The starting design is a 67-residue minibinder whose two helices, joined by a loop, lie against a mostly helical surface of the dual-action ribosomal maturation protein DarP from Solimonas.

Target sequence: MLSFRPIMRRRKDPDFNPDEFYAGPSKSQVKRDMLGLQEMGTALGELPQERLDALEMDERLREAFVELKRLKNGEARRRHMQFIGKLLRDEDPEPFQRALADYKQGQTRAVQTLQELERWRQRLLADDKGLAAWLEAYPASDTPAFRKLVERARHELADDEEHGRGGSKGPYYRELFQAVREVLQKKDG

Starting binder sequence: SMSPEEMEEAIEILDEKIDILKQIMDEVKNSNMPQEEKNKMAEIILEMIFILEDRAYELDKELRAMQ

Computed backbone of the complex, before any changes:
Amino acid sequence: MLSFRPIMRRRKDPDFNPDEFYAGPSKSQVKRDMLGLQEMGTALGELPQERLDALEMDERLREAFVELKRLKNGEARRRHMQFIGKLLRDEDPEPFQRALADYKQGQTRAVQTLQELERWRQRLLADDKGLAAWLEAYPASDTPAFRKLVERARHELADDEEHGRGGSKGPYYRELFQAVREVLQKKDG
Amino acid sequence: SMSPEEMEEAIEILDEKIDILKQIMDEVKNSNMPQEEKNKMAEIILEMIFILEDRAYELDKELRAMQ
């Protein structure tokens, strides 16, 4: 299990709290925490410079990430990555963990959003099982207007296929894409 | 203003561009470029697809209102 758990820093916690101190890490937990810092450093090193620039960090660490982008491969790069891992020990890890999560989510969100939009429209057009699944997932969208839109889009699709326009996109087909997109974007907003 | 025939042609061109953008998105996903570059390009392509879909929808709606 990869761990990005925060490392307790005695220098940044001047007020001693016995409840927090009592649960100090074991040798195995310290080893796992150091592996997590090395993995975080590797992932941060792959972030675009613009995202690294937006993070607050010690200037020495910032310079280390800049230098890392100049190192292409080999032993020098490996040693430099280990050095970055050591510098990260002195940082609050939470802003870095959030930045990595936001980057990964945005990456997945773009591709996933388009695939999800296309899949939902296809399912809504296919049958009432698709509609039932949609309304279970997004109950706020259960309105007479939405149900009528799906019905009209299905009728439009069937009419186009009957009259040799198969593969054409009609206005209700396009409107359904917009309606699904709006619901999905409100969830993410 | 556009004729119905010009609107139909414009919609067809928009749909072709959307299809090309989807193909490019798949090619970016499967490429050897760094993941960060993939992410940036995919976000740009998705926004372009949404803009073109909105435009095609509005033209198609206007075309139907003329008939």
């Amino acid at each position: 299990m990869l761990s990005f758990r925060p490392i307790m820093r005695r220098r940044k916690d001047p007020d001693f709290n016995p409840d927090e101190f009592y649960a100090g890490p074991s040798k195995s937990q310290v080893k796992r925490d150091m592996l997590g810092l090395q993995e975080m450093g590797t992932a941060l090193g792959e972030l675009p410079q613009e995202r690294l620039d937006a993070l607050e960090m010690d200037e020495r660490l910032r310079e280390a990430f800049v230098e890392l982008k100049r190192l292409k491969n080999g032993e020098a790069r490996r040693r430099h990555m280990q050095f970055i891992g050591k510098l990260l020990r002195d940082e609050d890890p939470e802003p870095f963990q959030r930045a990595l999560a936001d980057y990964k989510q945005g990456q997945t969100r773009a591709v996933q959003t388009l695939q999800e939009l296309e899949r939902w429209r296809q399912r809504l057009l296919a049958d009432d099982k698709g509609l039932a699944a949609w309304l279970e997932a997004y109950p706020a969208s259960d309105t007479p207007a939405f149900r009528k839109l799906v019905e009209r889009a299905r009728h439009e699709l069937a009419d186009d296929e009957e009259h040799g326009r198969g593969g054409s996109k009609g206005p209700y087909y396009r409107e359904l894409f917009q309606a699904v997109r709006e619901v999905l974007q409100k969830k993410d907003g | 203003s556009m004729s119905p025939e010009e609107m139909e042609e414009a919609i067809e061109i928009l749909d072709e561009k959307i299809d090309i953008l989807k193909q490019i998105m798949d090619e970016v996903k499967n490429s050897n470029m760094p993941q960060e570059e993939k992410n940036k390009m995919a976000e740009i392509i998705l926004e372009m697809i949404f803009i073109l879909e909105d435009r095609a929808y509005e033209l198609d709606k206007e075309l139907r209102a003329m008939q």

From the binder's first helix, D15 and K22 form salt bridges with target R174 and E118, respectively. Along its second helix, L46 rests on target A110, T113 and L114, F50 meets target L117, F177 and R181, and the stretch from E53 to R64 follows the target helix that carries R174. All structures and outcomes here are model predictions, so experiments might show something different.

## Trial 1: A56L

Q: Is A56L likely to make the binder stickier toward the target?

A: No, likely less sticky. Alanine and leucine at this second-helix position both lie against target R174, so the added bulk finds no new partner. The space beside the arginine may suit only a small side chain.

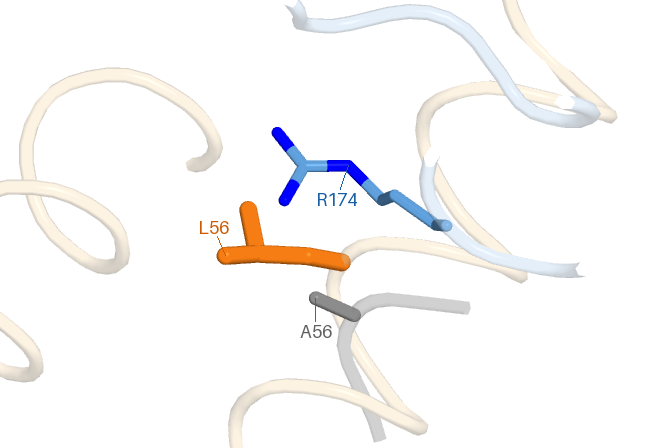
A56L beside target R174, with the old side chain in gray, the new one in orange and the target in blue. In every panel, a dashed line is a polar contact in that particular model; a bond that most other predictions lack is treated as absent in the text.

## Trial 2: K29Q

Q: Where is the K29Q variant predicted to land relative to the best design so far?

A: Above it, and K29Q is carried forward. The lysine, in the first helix, only grazes target V111. Glutamine rests on target Q107 and hydrogen-bonds to the backbone of G106 and T108. An amide can both donate and accept hydrogen bonds, which probably suits this target loop.

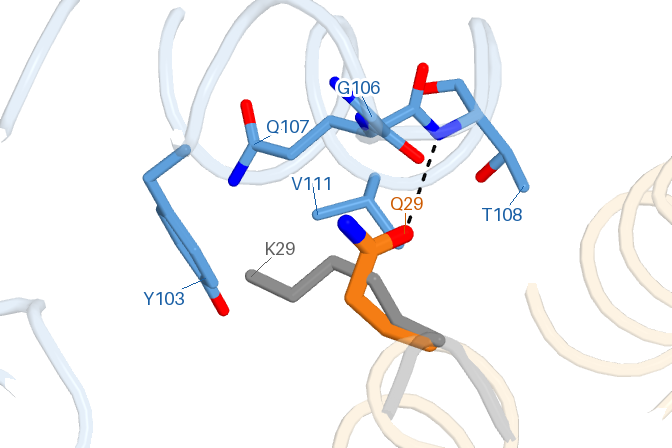
K29Q near target G106, Q107, T108 and V111, with the old binder overlaid on the new pose.

## Trial 3: Y57H

Q: Which direction does predicted binding move with Y57H?

A: It stays about flat, and tyrosine is kept. From the second helix, Y57 touches target P171, R174 and E175, whereas histidine touches E175 and Q178. Binder E53 gains a backbone hydrogen bond with target Q178, and binder R64 trades target P171 for a salt bridge with E175. These gains and losses may cancel.

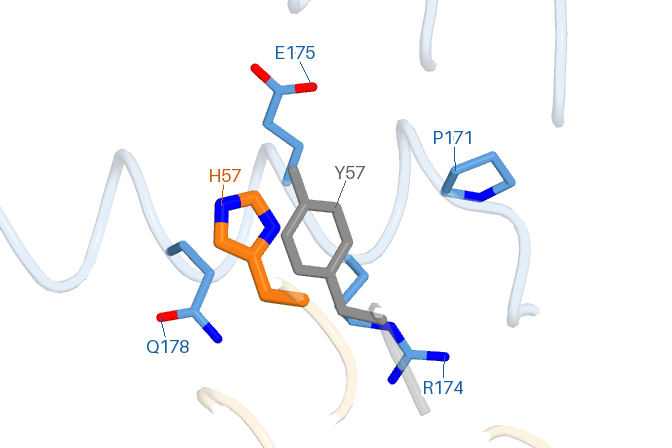
Y57H with target P171, R174, E175 and Q178.

## Trial 4: Q29L

Q: How should Q29L rank against the best design so far in modelled binding?

A: Below it, so glutamine stays. Leucine only brushes target T108 and V111, giving up the contact with Q107 and the hydrogen bonds to the loop backbone. A hydrocarbon side chain cannot make those bonds, which likely explains the drop.

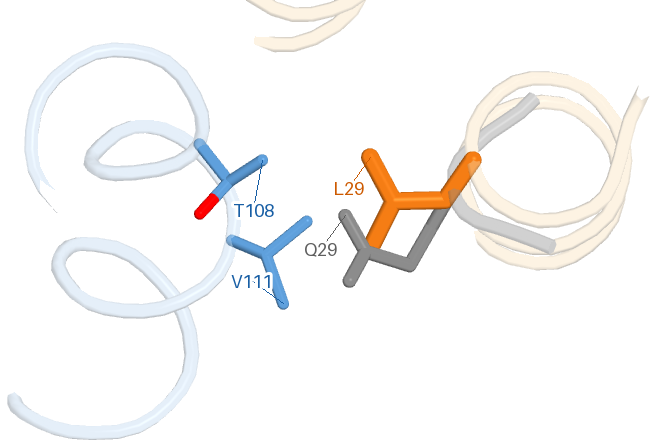
Q29L near target T108 and V111, with the old binder overlaid on the new pose.

## Trial 5: Q29N

Q: Does Q29N damage predicted binding?

A: It doesn't; binding is expected to hold steady, and Q29 is retained. Asparagine loses the bond to target G106 but hydrogen-bonds to both the backbone and side chain of T108, while touching Q107 and V111. Binder M25 also picks up target L114. Either amide seems able to engage this loop.

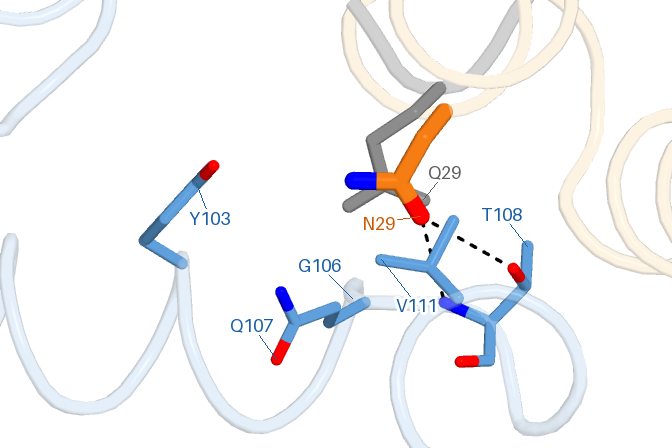
Q29N with target G106, Q107, T108 and V111.

## Trial 6: Y57F

Q: Is Y57F likely to make the binder stickier?

A: No, likely unchanged, so Y57 remains. Phenylalanine loses touch with target P171 but still lies against R174 and E175. The tyrosine hydroxyl appears to add little.

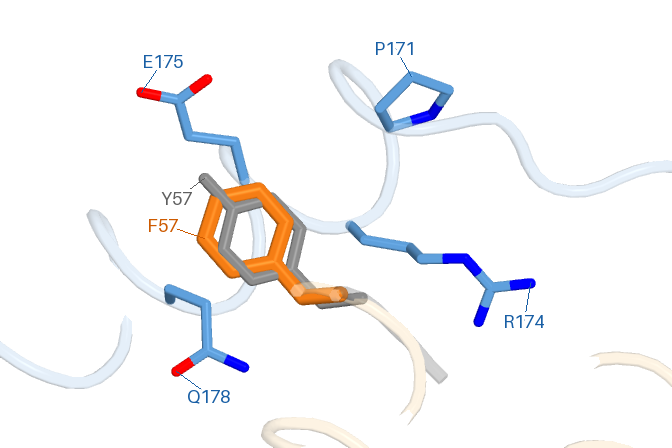
Y57F with target P171, R174, E175 and Q178.

## Trial 7: F50H

Q: Where is the F50H variant expected to land relative to the best design so far?

A: Below it. In the middle of the second helix, histidine keeps the contacts with target F177 and R181 but no longer reaches L117. Its polar ring is probably a poor match for this largely nonpolar patch.

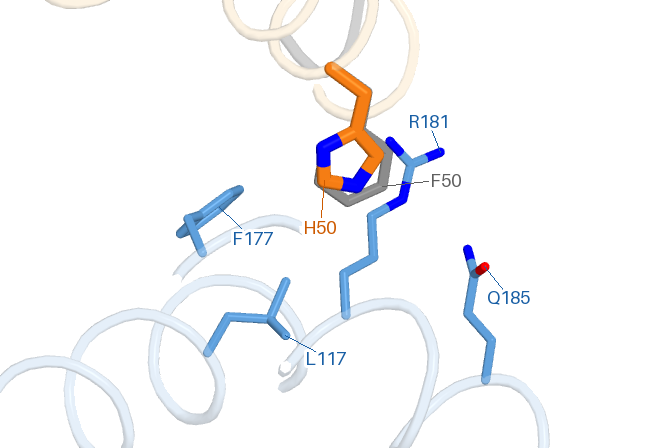
F50H with target L117, F177, R181 and Q185.

## Trial 8: D60Y

Q: Which direction does computed binding move with D60Y?

A: Downward. The aspartate, late in the second helix, touches target G170 and P171 and forms a salt bridge with R174. Tyrosine retains only P171. Losing the charge pair is a plausible cause, though the bulky ring may also fit poorly.

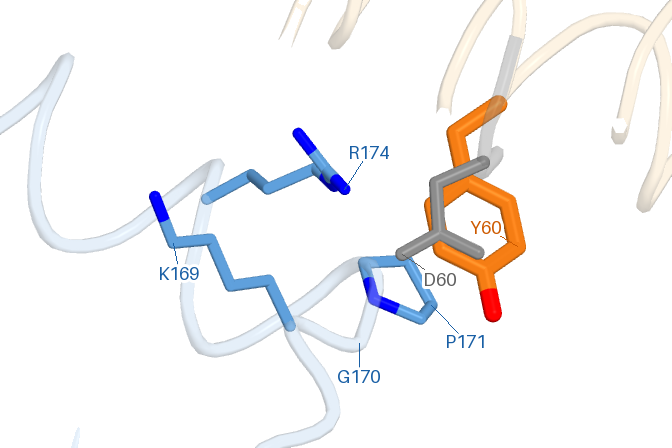
D60Y with target K169, G170, P171 and R174.

## Trial 9: D54Q

Q: How should D54Q rank against the best design so far in predicted binding?

A: Above it, and D54Q is carried forward alongside K29Q. This second-helix aspartate has a hydrogen bond to target Q178 and a salt bridge with R181, while glutamine simply rests against Q178. The contacts do not explain the gain. One possibility is that partly shielding the aspartate's charge from water costs more than its bonds repay.

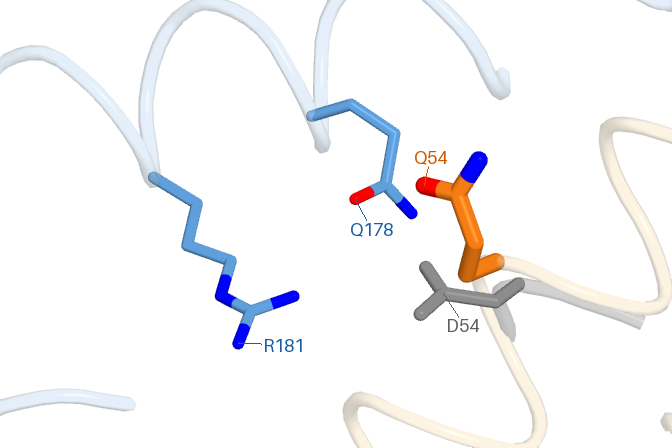
D54Q with target Q178 and R181.

## Trial 10: Y57H

Q: With binder Q54 now in place, does Y57H damage predicted binding?

A: It does; modelled binding suffers. Histidine keeps tyrosine's contacts with target R174 and E175 and adds Q178, but binder A56 loses its contact with target R174. The same substitution is neutral in trial 3, so its effect may depend on binder position 54, about one helical turn away.

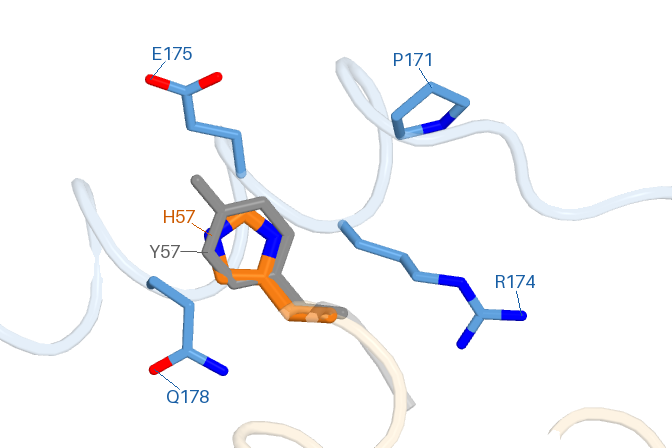
Y57H with target P171, R174, E175 and Q178.

## Trial 11: A56M

Q: Is A56M likely to make the binder stickier?

A: No, it is predicted to be far less sticky. Methionine touches target R174 as alanine does, but that arginine loses its salt bridge with binder D15 and its contact with binder Y57. Binder Q35 also loses its hydrogen bond to the target G106 backbone. A new salt bridge from binder R64 to target E175 does not compensate. As with leucine, a larger side chain seems to crowd the arginine.

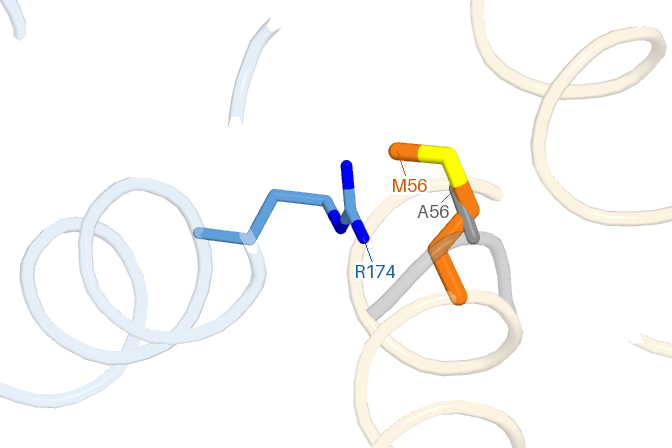
A56M beside target R174.

## Trial 12: M33L

Q: Where is the M33L variant predicted to land relative to the best design so far?

A: On par, and methionine is kept. Neither side chain makes lasting contact with the target from this spot in the binder's loop. The hydrogen bond from binder Q35 to the target G106 backbone disappears here too, suggesting that it matters little.

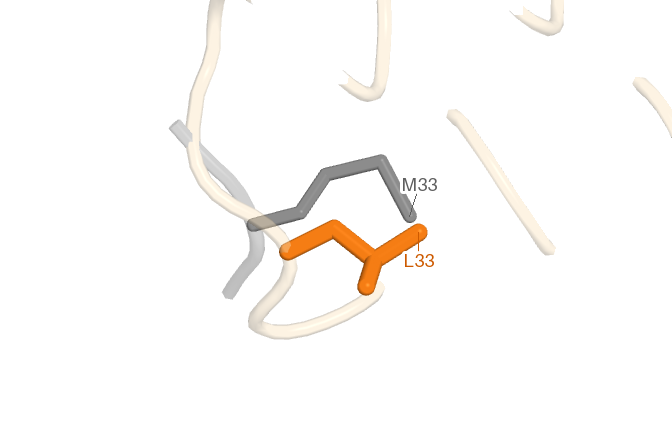
M33L, with no target residue near enough to draw.

## Trial 13: D15L

Q: Which direction does modelled binding move with D15L?

A: Steeply downward. The first-helix aspartate forms a salt bridge with target R174, which leucine merely skims. Leucine offers nothing to balance the arginine's positive charge, so the lost pairing is the likely cause.

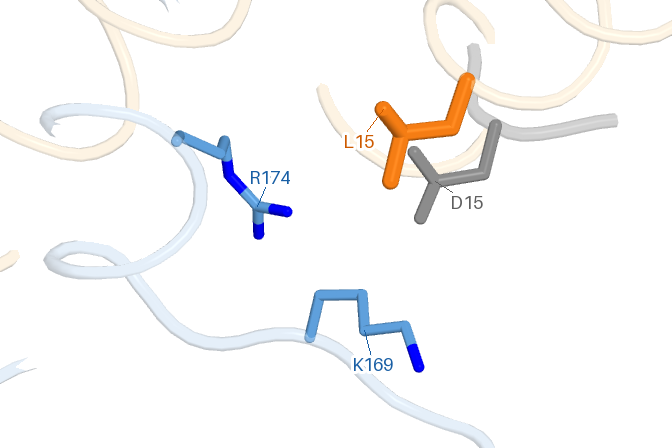
D15L with target K169 and R174.

## Trial 14: Q54S

Q: How should Q54S rank against the best design so far in computed binding?

A: About level, so Q54 stays. Glutamine lies against target Q178, while the shorter serine hardly reaches it. Since both neutral residues perform alike, the gain in trial 9 probably owes more to removing aspartate than to any contact glutamine makes.

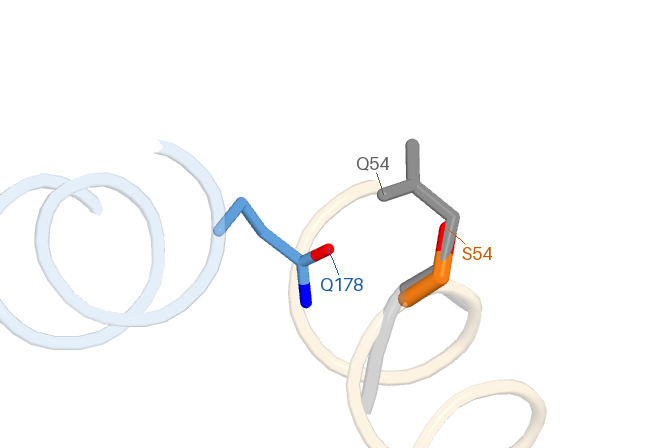
Q54S beside target Q178.

## Trial 15: F50L

Q: Does F50L damage predicted binding?

A: It doesn't; predicted binding is stable, and F50 is retained. Leucine loses target L117, keeps F177 and R181, and adds a backbone hydrogen bond with R181. Elsewhere, binder I49 gains contact with target L114, and binder A56 loses target R174. Histidine also loses L117 yet fares worse, so nonpolar character may count for more than that contact or an aromatic ring.

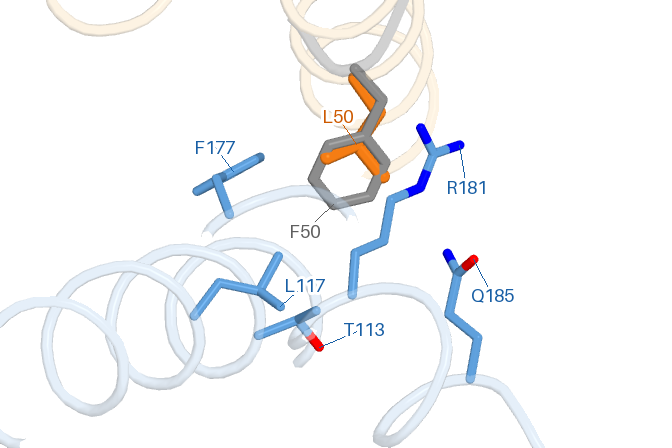
F50L with target T113, L117, F177, R181 and Q185.

## Trial 16: I51A

Q: Is I51A likely to make the binder stickier?

A: No, likely unchanged, and isoleucine stays. Although position 51 follows F50 in the second helix, neither isoleucine nor alanine holds a contact with the target, so trimming it appears to cost the interface nothing.

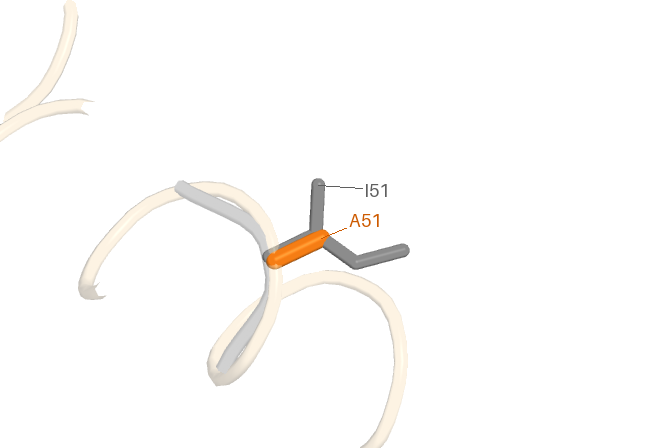
I51A, with no target residue near enough to draw.

## The final design

The best design overall carries K29Q and D54Q. It is predicted to bind far better than the starting design, and its interface is modelled with confidence.

Final binder sequence: SMSPEEMEEAIEILDEKIDILKQIMDEVQNSNMPQEEKNKMAEIILEMIFILEQRAYELDKELRAMQ

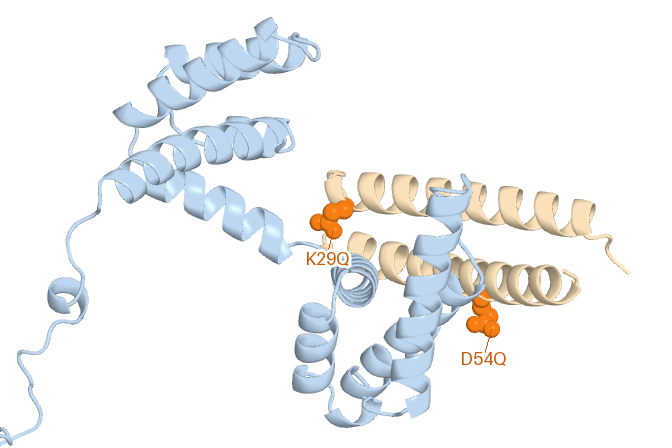
The final complex, with the target in pale blue, the binder in pale orange and the K29Q and D54Q side chains as orange spheres.

## What this target wants

The predictions favor acidic side chains at binder positions 15 and 60, both paired with target R174, and a small alanine at binder position 56 beside that arginine. The largest predicted losses, from D15L and A56M, both involve losing the D15 salt bridge. At binder position 57, tyrosine and phenylalanine perform alike where compared, while histidine is less dependable.

In the middle of the interface, they favor a hydrophobic residue, phenylalanine or leucine, at binder position 50 against target F177 and R181, and a neutral glutamine or serine at binder position 54. Toward the target's G106 to T108 loop, they favor an amide at binder position 29, either glutamine or asparagine, that can hydrogen-bond to the backbone. Binder K22 and L46 also contact the target but are untested, while positions 33 and 51 lie off the interface and tolerate the substitutions tried.

In the binder, the predictions argue against bulk at 56, replacing the acids at 15 or 60 with hydrophobic residues, histidine at 50, lysine or leucine at 29, and aspartate at 54, even though it can form a salt bridge.